Q: What is the target?

A: A DUF1871 domain-containing protein from Paenibacillus, possibly just one domain of it.

Q: Here is its sequence: MDKNLNEIKEIINEWNPIKIEPLLDDEYTVEVQLINDYLQKHEDITFSDLGEKINDIFDNKFKGYFIKTEESFYIAKKILKTK

And the starting 94-residue minibinder: HLSYEERMEFLYELFLEAILEALAEGLSEEEAEELFRERFSGYKGEKVRNFVSRMVKVYEYLKKLKEKGNIEEVFKLLELHAIRFEDYFGELIQ

Folding the sequences together gives this model.
């Protein structure tokens, strides 16, 4: 539970999609929580569905600084492998 | 009585003004922390201490960029951090 949040956090921090500097350890806490909440509601989610959700989360928060990307689908694959 | 949006705009402007003032003065980390504590002294509690601590970390990085002459990046990063700080403004308002 908290272990899953930490694994998602590490993946998102390594990705750093808006390239923010300095990157604080708790930078993406809000986005990580939203991703985890979505995973808990959707047990058999595909990487395509999760990747779309990740794109929506970051686009909604950082419009103008984040552009929806195929990288989010790769990130979704990484996240689903840790389940 | 100010609306939530007006309070958020006030905090956004105060945040930007404080950082930009510190950068213009070339303040040390300790001096910047004092400035930020004073500027946000109207907000109380442990939330404000964490808020100021994060401001100082952002300031230290932006100061290094300014010293290297990377002024465009300073403004870009400040805007990105302001977007993130909107979440923290909400914590101060409650």
């Amino acid at each position: 539970m908290d272990k899953n949040l930490n694994e998602i956090k590490e993946i998102i921090n390594e990705w750093n999609p808006i390239k923010i500097e300095p990157l604080l350890d708790d930078e993406y806490t809000v986005e990580v929580q939203l991703i985890n909440d979505y995973l808990q509601k959707h047990e058999d989610i595909t990487f395509s569905d999760l990747g779309e959700k990740i794109n929506d989360i970051f686009d909604n928060k950082f419009k103008g600084y984040f552009i929806k990307t195929e990288e989010s689908f790769y990130i979704a694959k990484k996240i689903l492998k840790t389940k | 009585h100010l609306s939530y949006e007006e309070r958020m705009e006030f905090l956004y402007e105060l945040f930007l003004e404080a950082i930009l003032e510190a950068l213009a003065e070339g303040l040390s980390e300790e001096e910047a922390e004092e400035l930020f504590r004073e500027r946000f002294s109207g907000y109380k509690g442990e939330k404000v201490r964490n808020f100021v601590s994060r401001m100082v970390k952002v300031y230290e990085y932006l100061k290094k960029l300014k010293e290297k002459g990377n002024i465009e990046e300073v403004f870009k990063l400040l805007e990105l951090h302001a977007i993130r700080f909107e979440d923290y403004f909400g914590e101060l308002i409650q």

Where do they meet?

A: Binder helices 3 and 4 face a target site that mixes hydrophobic I18, I20, P22, L24, F62 and Y65 with acidic E21, D26 and E27 and basic K61. All structures and outcomes here are computed, not measured. Each variant is compared with the template, the best design so far.

Q: Binder Y61 rests on target E21 and P22, E79 grazes target Y65, L80 meets target I18, I20 and Y65, and R84 salt-bridges target E27 and E31. Do Y61M, E79I, L80R and R84G together enhance binding?

A: No, predicted binding is greatly diminished, with no reliable pose. Lost packing and salt bridges may both contribute.

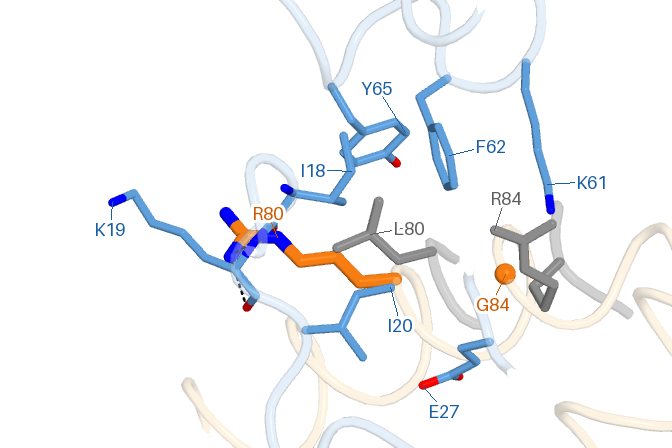
L80R and R84G near target I20, E27 and Y65, with old side chains gray, new ones orange and target residues blue. These views use one predicted model apiece and draw its polar contacts as dashes; only those that persist from model to model count as bonds in the text.

Q: Binder R54 pairs with target D26, and I83 lies against target F62 and Y65. Is combining R54S, Y61Q, I83F and R84H favourable?

A: No, it is predicted to be very unfavourable. No clear pose emerges, and no single change can be blamed.

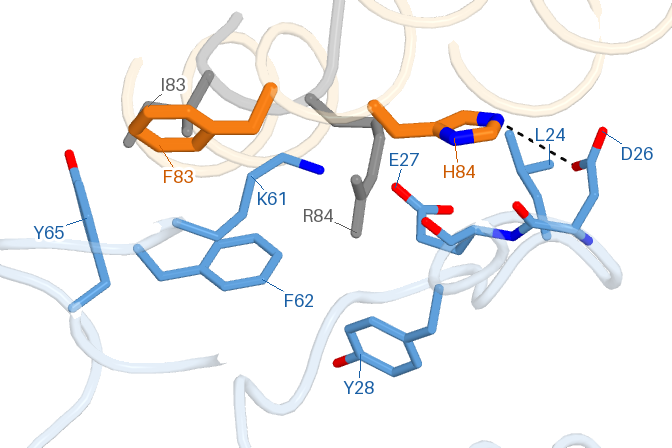
R84H and I83F near target E27, F62 and Y65.

Q: Binder V56, in helix 3, has no steady target contact. Will V56A bind worse?

A: No, it is predicted to bind better and becomes the template. Alanine makes no steady contact either. Binder R54 gains packing against target L24, but the contacts don't clearly explain the improvement.

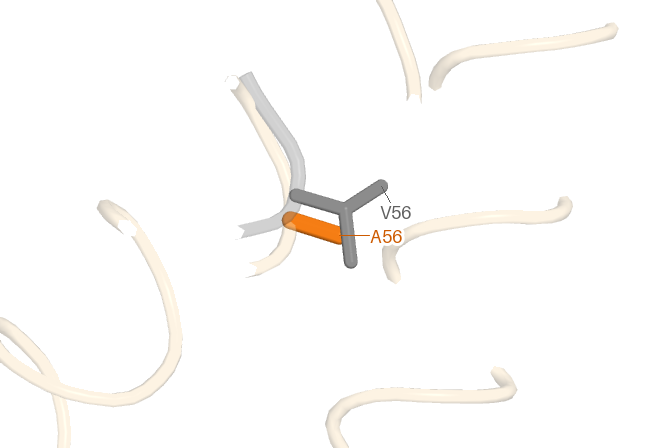
V56A, with no target residue close enough to draw.

Q: Binder R54 and K57 touch target L24, and V58 grazes target P22. Is binding enhanced by R54Q, K57L, V58A and L80A?

A: No, it is computed to fall sharply, leaving the pose uncertain. Losing a salt bridge while shrinking hydrophobic side chains is a plausible cause.

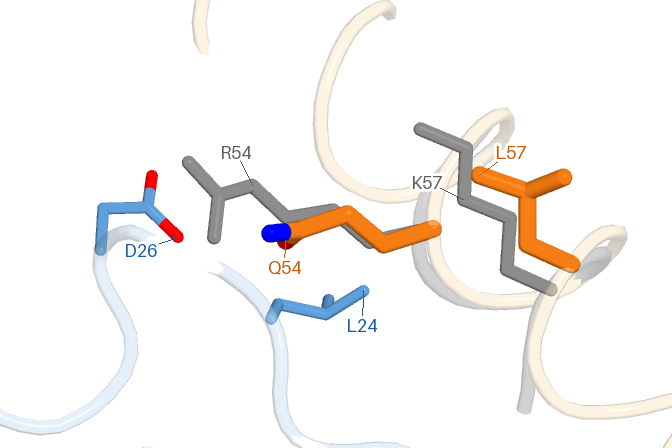
R54Q and K57L, laid onto the template's pose, near target L24 and D26.

Q: Binder D87, in helix 4, salt-bridges target K61. Is D87H a favourable change?

A: No, the prediction is strongly unfavourable, without a dependable pose. This template probably relies on that charge pair.

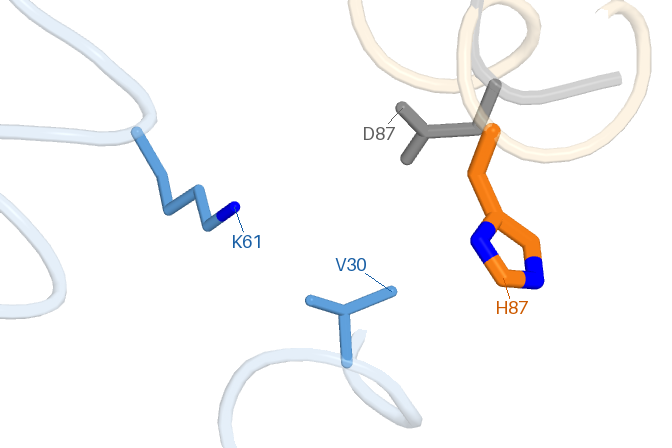
D87H near target V30 and K61.

Q: Besides its salt bridges, binder R84 hydrogen-bonds to target E27's backbone and sits near like-charged target K61. Will R84S bind worse?

A: Yes, worse in the prediction. Serine hydrogen-bonds to target E27, and binder D87 reaches target V30, apparently too little to replace the bridges.

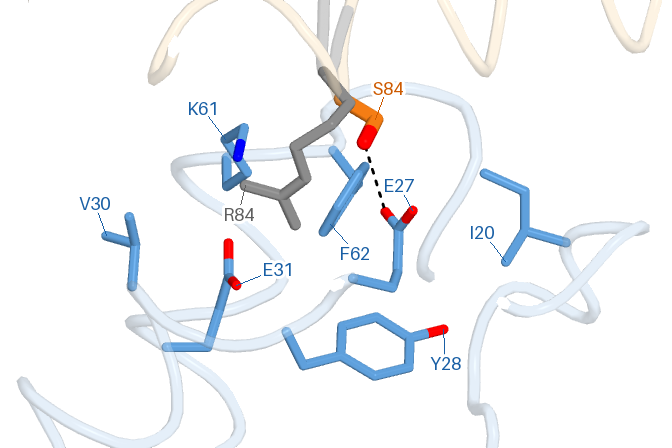
R84S near target E27, E31 and K61.

Q: Binder H81 touches target I20 and hydrogen-bonds to target E21's backbone. Do R54V, K57F, H81L and R84N enhance binding?

A: No, modelled binding is much diminished, and the binder has no convincing placement, perhaps because several polar anchors go at once.

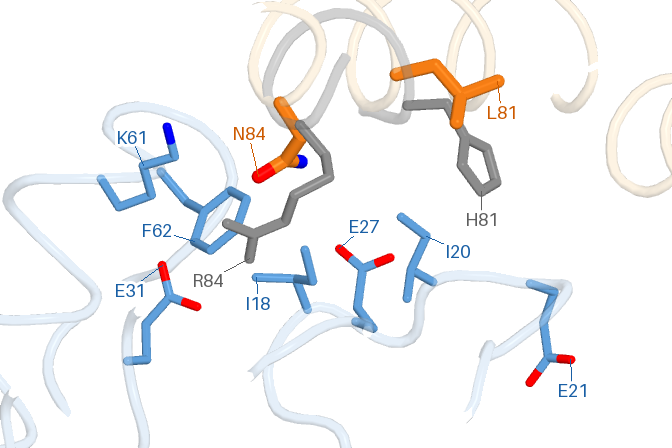
R84N and H81L, laid onto the template's pose, near target I20, E21 and E27.

Q: In this template, binder L77 grazes target E21 and E79 hydrogen-bonds to target Y65. Are L77F, E79F, R84D and D87P favourable together?

A: No, they are expected to be very unfavourable. The pose shifts. Binder F77 meets target I20 and E21, but F79 loses the hydrogen bond and D84 faces acidic target E27 and E31. Proline touches target V30 and may distort helix 4.

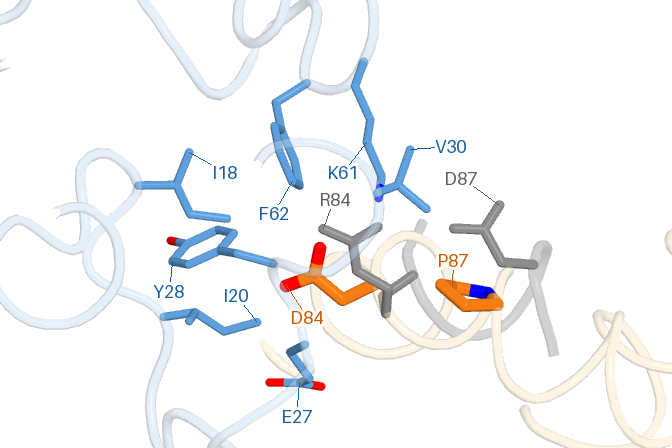
R84D and D87P near target E27, V30 and K61.

Q: Binder V58, in helix 3, only brushes target P22. Is V58F going to bind worse?

A: Yes, far worse by prediction, with no settled pose. There may be no room for the ring.

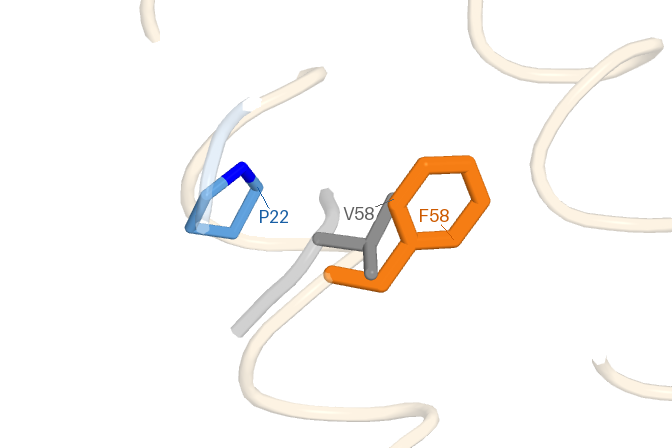
V58F near target P22.

Q: Binder I83 now lies against target K61, F62 and Y65. Is binding enhanced by E79D, I83T, R84Q and D87E?

A: No, predicted binding drops steeply and the pose is unresolved. Both acids keep their charge, but their altered reach, a more polar position 83 or the missing arginine could each matter.

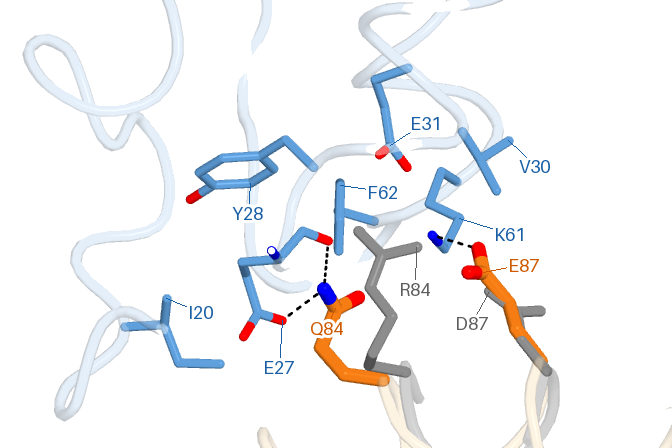
R84Q and D87E near target E27, E31 and K61.

Q: Is R84Y, replacing the binder's bridge to target E27 and E31, favourable?

A: No, it is computed to be highly unfavourable. Tyrosine lies along target L24, D26 and E27 and hydrogen-bonds to that aspartate. The lost salt bridges, and binder I83 leaving target Y65, probably outweigh the new contacts.

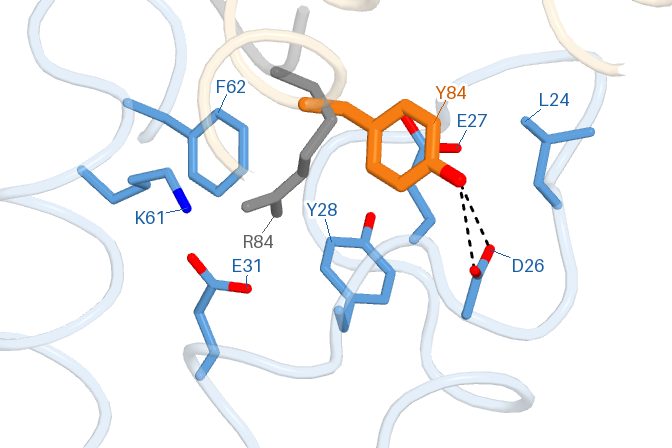
R84Y near target L24, D26 and E27.

Q: Binder Y61, L77 and L80 line the target loop from I18 to P22. Will a variant with Y61I, L77E, L80Y and D87E bind worse?

A: Yes, it is predicted to be far worse, with no trustworthy pose. An acid beside target E21 and crowding at binder position 80 are possible causes.

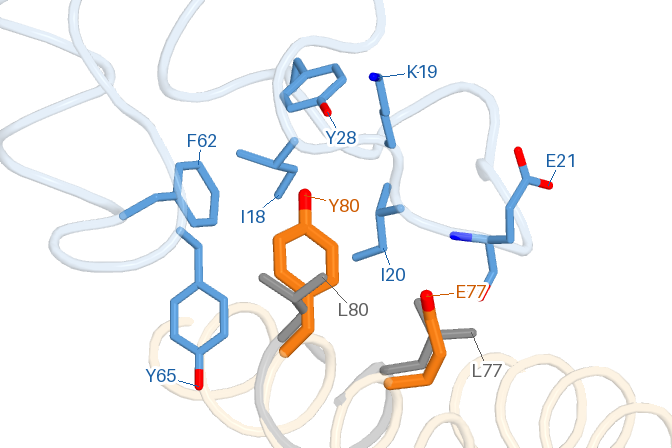
L80Y and L77E, laid onto the template's pose, near target I18, I20 and E21.

Q: Binder L77, in helix 4, hardly reaches target E21. Does L77Q enhance binding?

A: Yes, predicted binding is enhanced, and L77Q joins V56A in the template. Glutamine hydrogen-bonds to the backbone of target K19 and E21 and rests against target I20 and E21. Its neutral amide seems well suited to the loop's exposed backbone.

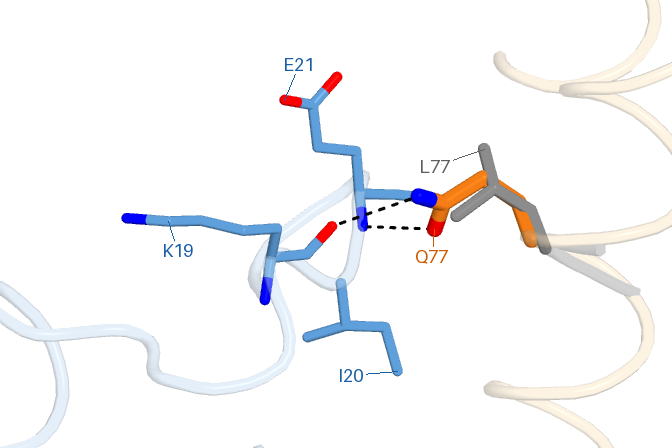
L77Q near target K19, I20 and E21.

Q: Binder R54 now touches target L24 and salt-bridges target D26 and E27. Is R54K favourable?

A: No, it is modelled as very unfavourable. Lysine keeps target L24 and D26 but loses E27. In this template, arginine's broader charged group may be needed to span both acids.

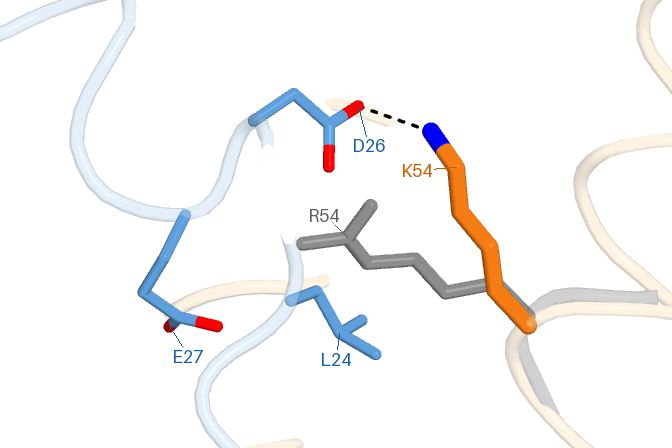
R54K near target L24, D26 and E27.

Q: Binder Q77 holds the backbone of target K19 and E21. Will Q77I bind worse?

A: Yes, much worse in the prediction. Isoleucine only skims target E21, and its side chain cannot hydrogen-bond, which supports the amide's importance.

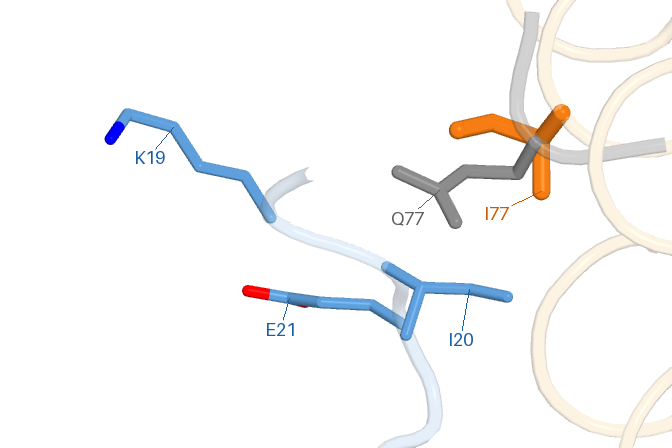
Q77I near target K19, I20 and E21.

Q: Binder Y61 now hydrogen-bonds to target E21, while E79 and L80 contact target Y65. Do Y61K, E79I, L80I and D87Y enhance binding?

A: No, computed binding is greatly diminished, with no firm placement. Removing those polar contacts and the bridge to target K61 may be responsible.

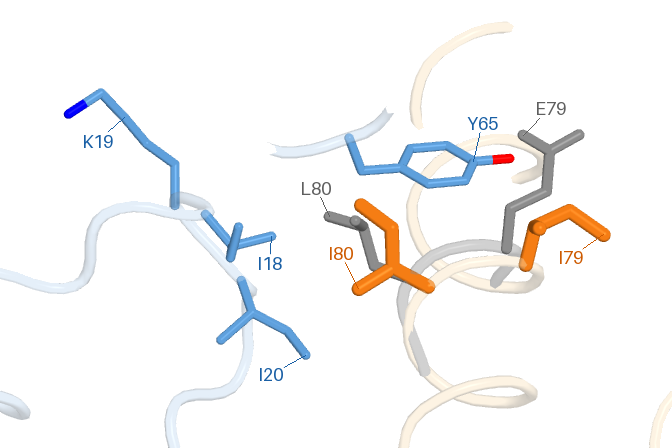
L80I and E79I near target I18, I20 and Y65.

Q: Binder R7, in helix 1, has no steady target contact, while R54, R84 and D87 all form salt bridges. Is combining R7Q, R54K, R84S and D87H favourable?

A: Yes, it is predicted to be strongly favourable, and all four enter the template. Binder K54 touches target L24, S84 hydrogen-bonds to target E27 and meets target F62, and H87 rests on target T29. Binder H81 gains a hydrogen bond to target E27, and binder K76 and E79 settle against target Y65.

Three of these changes fare worse singly on earlier templates. Perhaps removing binder R84 and D87 together preserves local charge balance and lets helix 4 reseat, but no one change can take the credit.

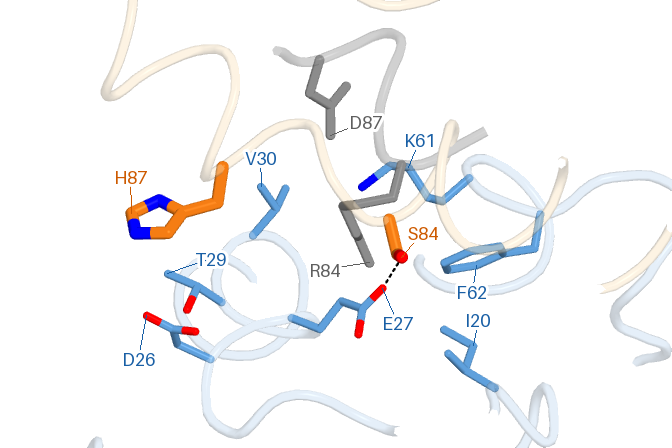
R84S and D87H near target E27, T29 and F62.

Q: Binder H81 now touches target I20 and P22, and hydrogen-bonds to target E27 and the backbone of target E21 and P22. Will H81F bind worse?

A: Yes, it is expected to be far worse, with no reliable pose. Phenylalanine keeps a ring but lacks the nitrogens that probably anchor this position.

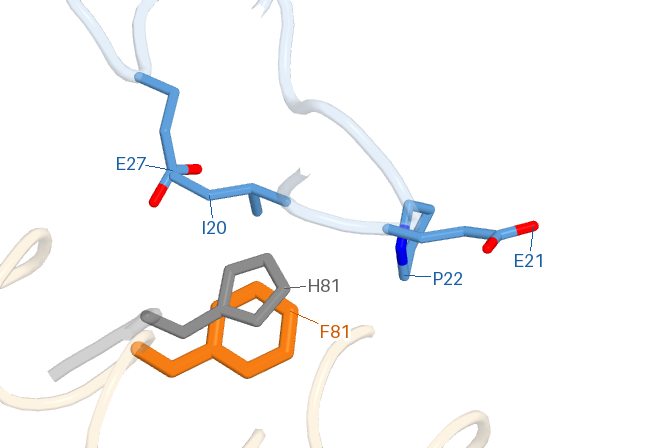
H81F near target E21, P22 and E27.

Q: Does H81I, replacing the same histidine, enhance binding?

A: No, predicted binding is sharply diminished. Isoleucine only grazes target I20, E21, P22 and E27. Gains elsewhere, including binder K54 pairing with target D26, apparently cannot replace histidine's hydrogen bonds.

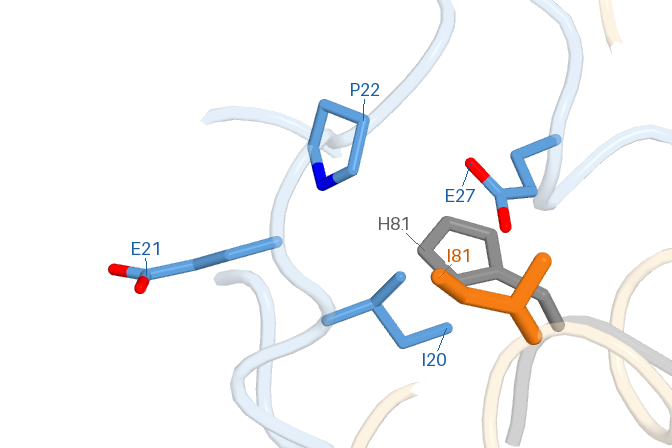
H81I near target I20, E21, P22 and E27.

Q: Which design is best overall?

A: The one carrying R7Q, R54K, V56A, L77Q, R84S and D87H, predicted to bind far better than the start, with a confidently modelled interface: HLSYEEQMEFLYELFLEAILEALAEGLSEEEAEELFRERFSGYKGEKVRNFVSKMAKVYEYLKKLKEKGNIEEVFKQLELHAISFEHYFGELIQ

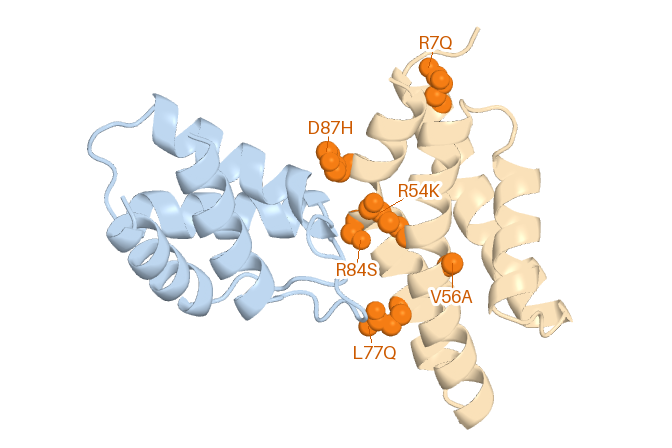
The final complex, with the target pale blue, the binder pale orange and side chains that differ from the start as orange spheres.

Q: What does this target want from a binder?

A: The predictions favour hydrogen-bonding side chains on helix 4 facing the target's loop backbone: glutamine at 77 and histidine at 81. Packing surrounds them, with binder Y61 on target P22, L80 on target I18 and Y65, I83 on target F62, and F85 and Y88 on target L24 and E27. Binder E86 pairs with target K61. Small, polar S84 is favoured in the binder alongside Q7, K54 and H87, so those changes are best kept together.

The predictions disfavour isoleucine at binder position 77, hydrophobic replacements at 81, a bulky ring at 58 or 84, and breaking the salt bridges at 54, 84 or 87 one position at a time.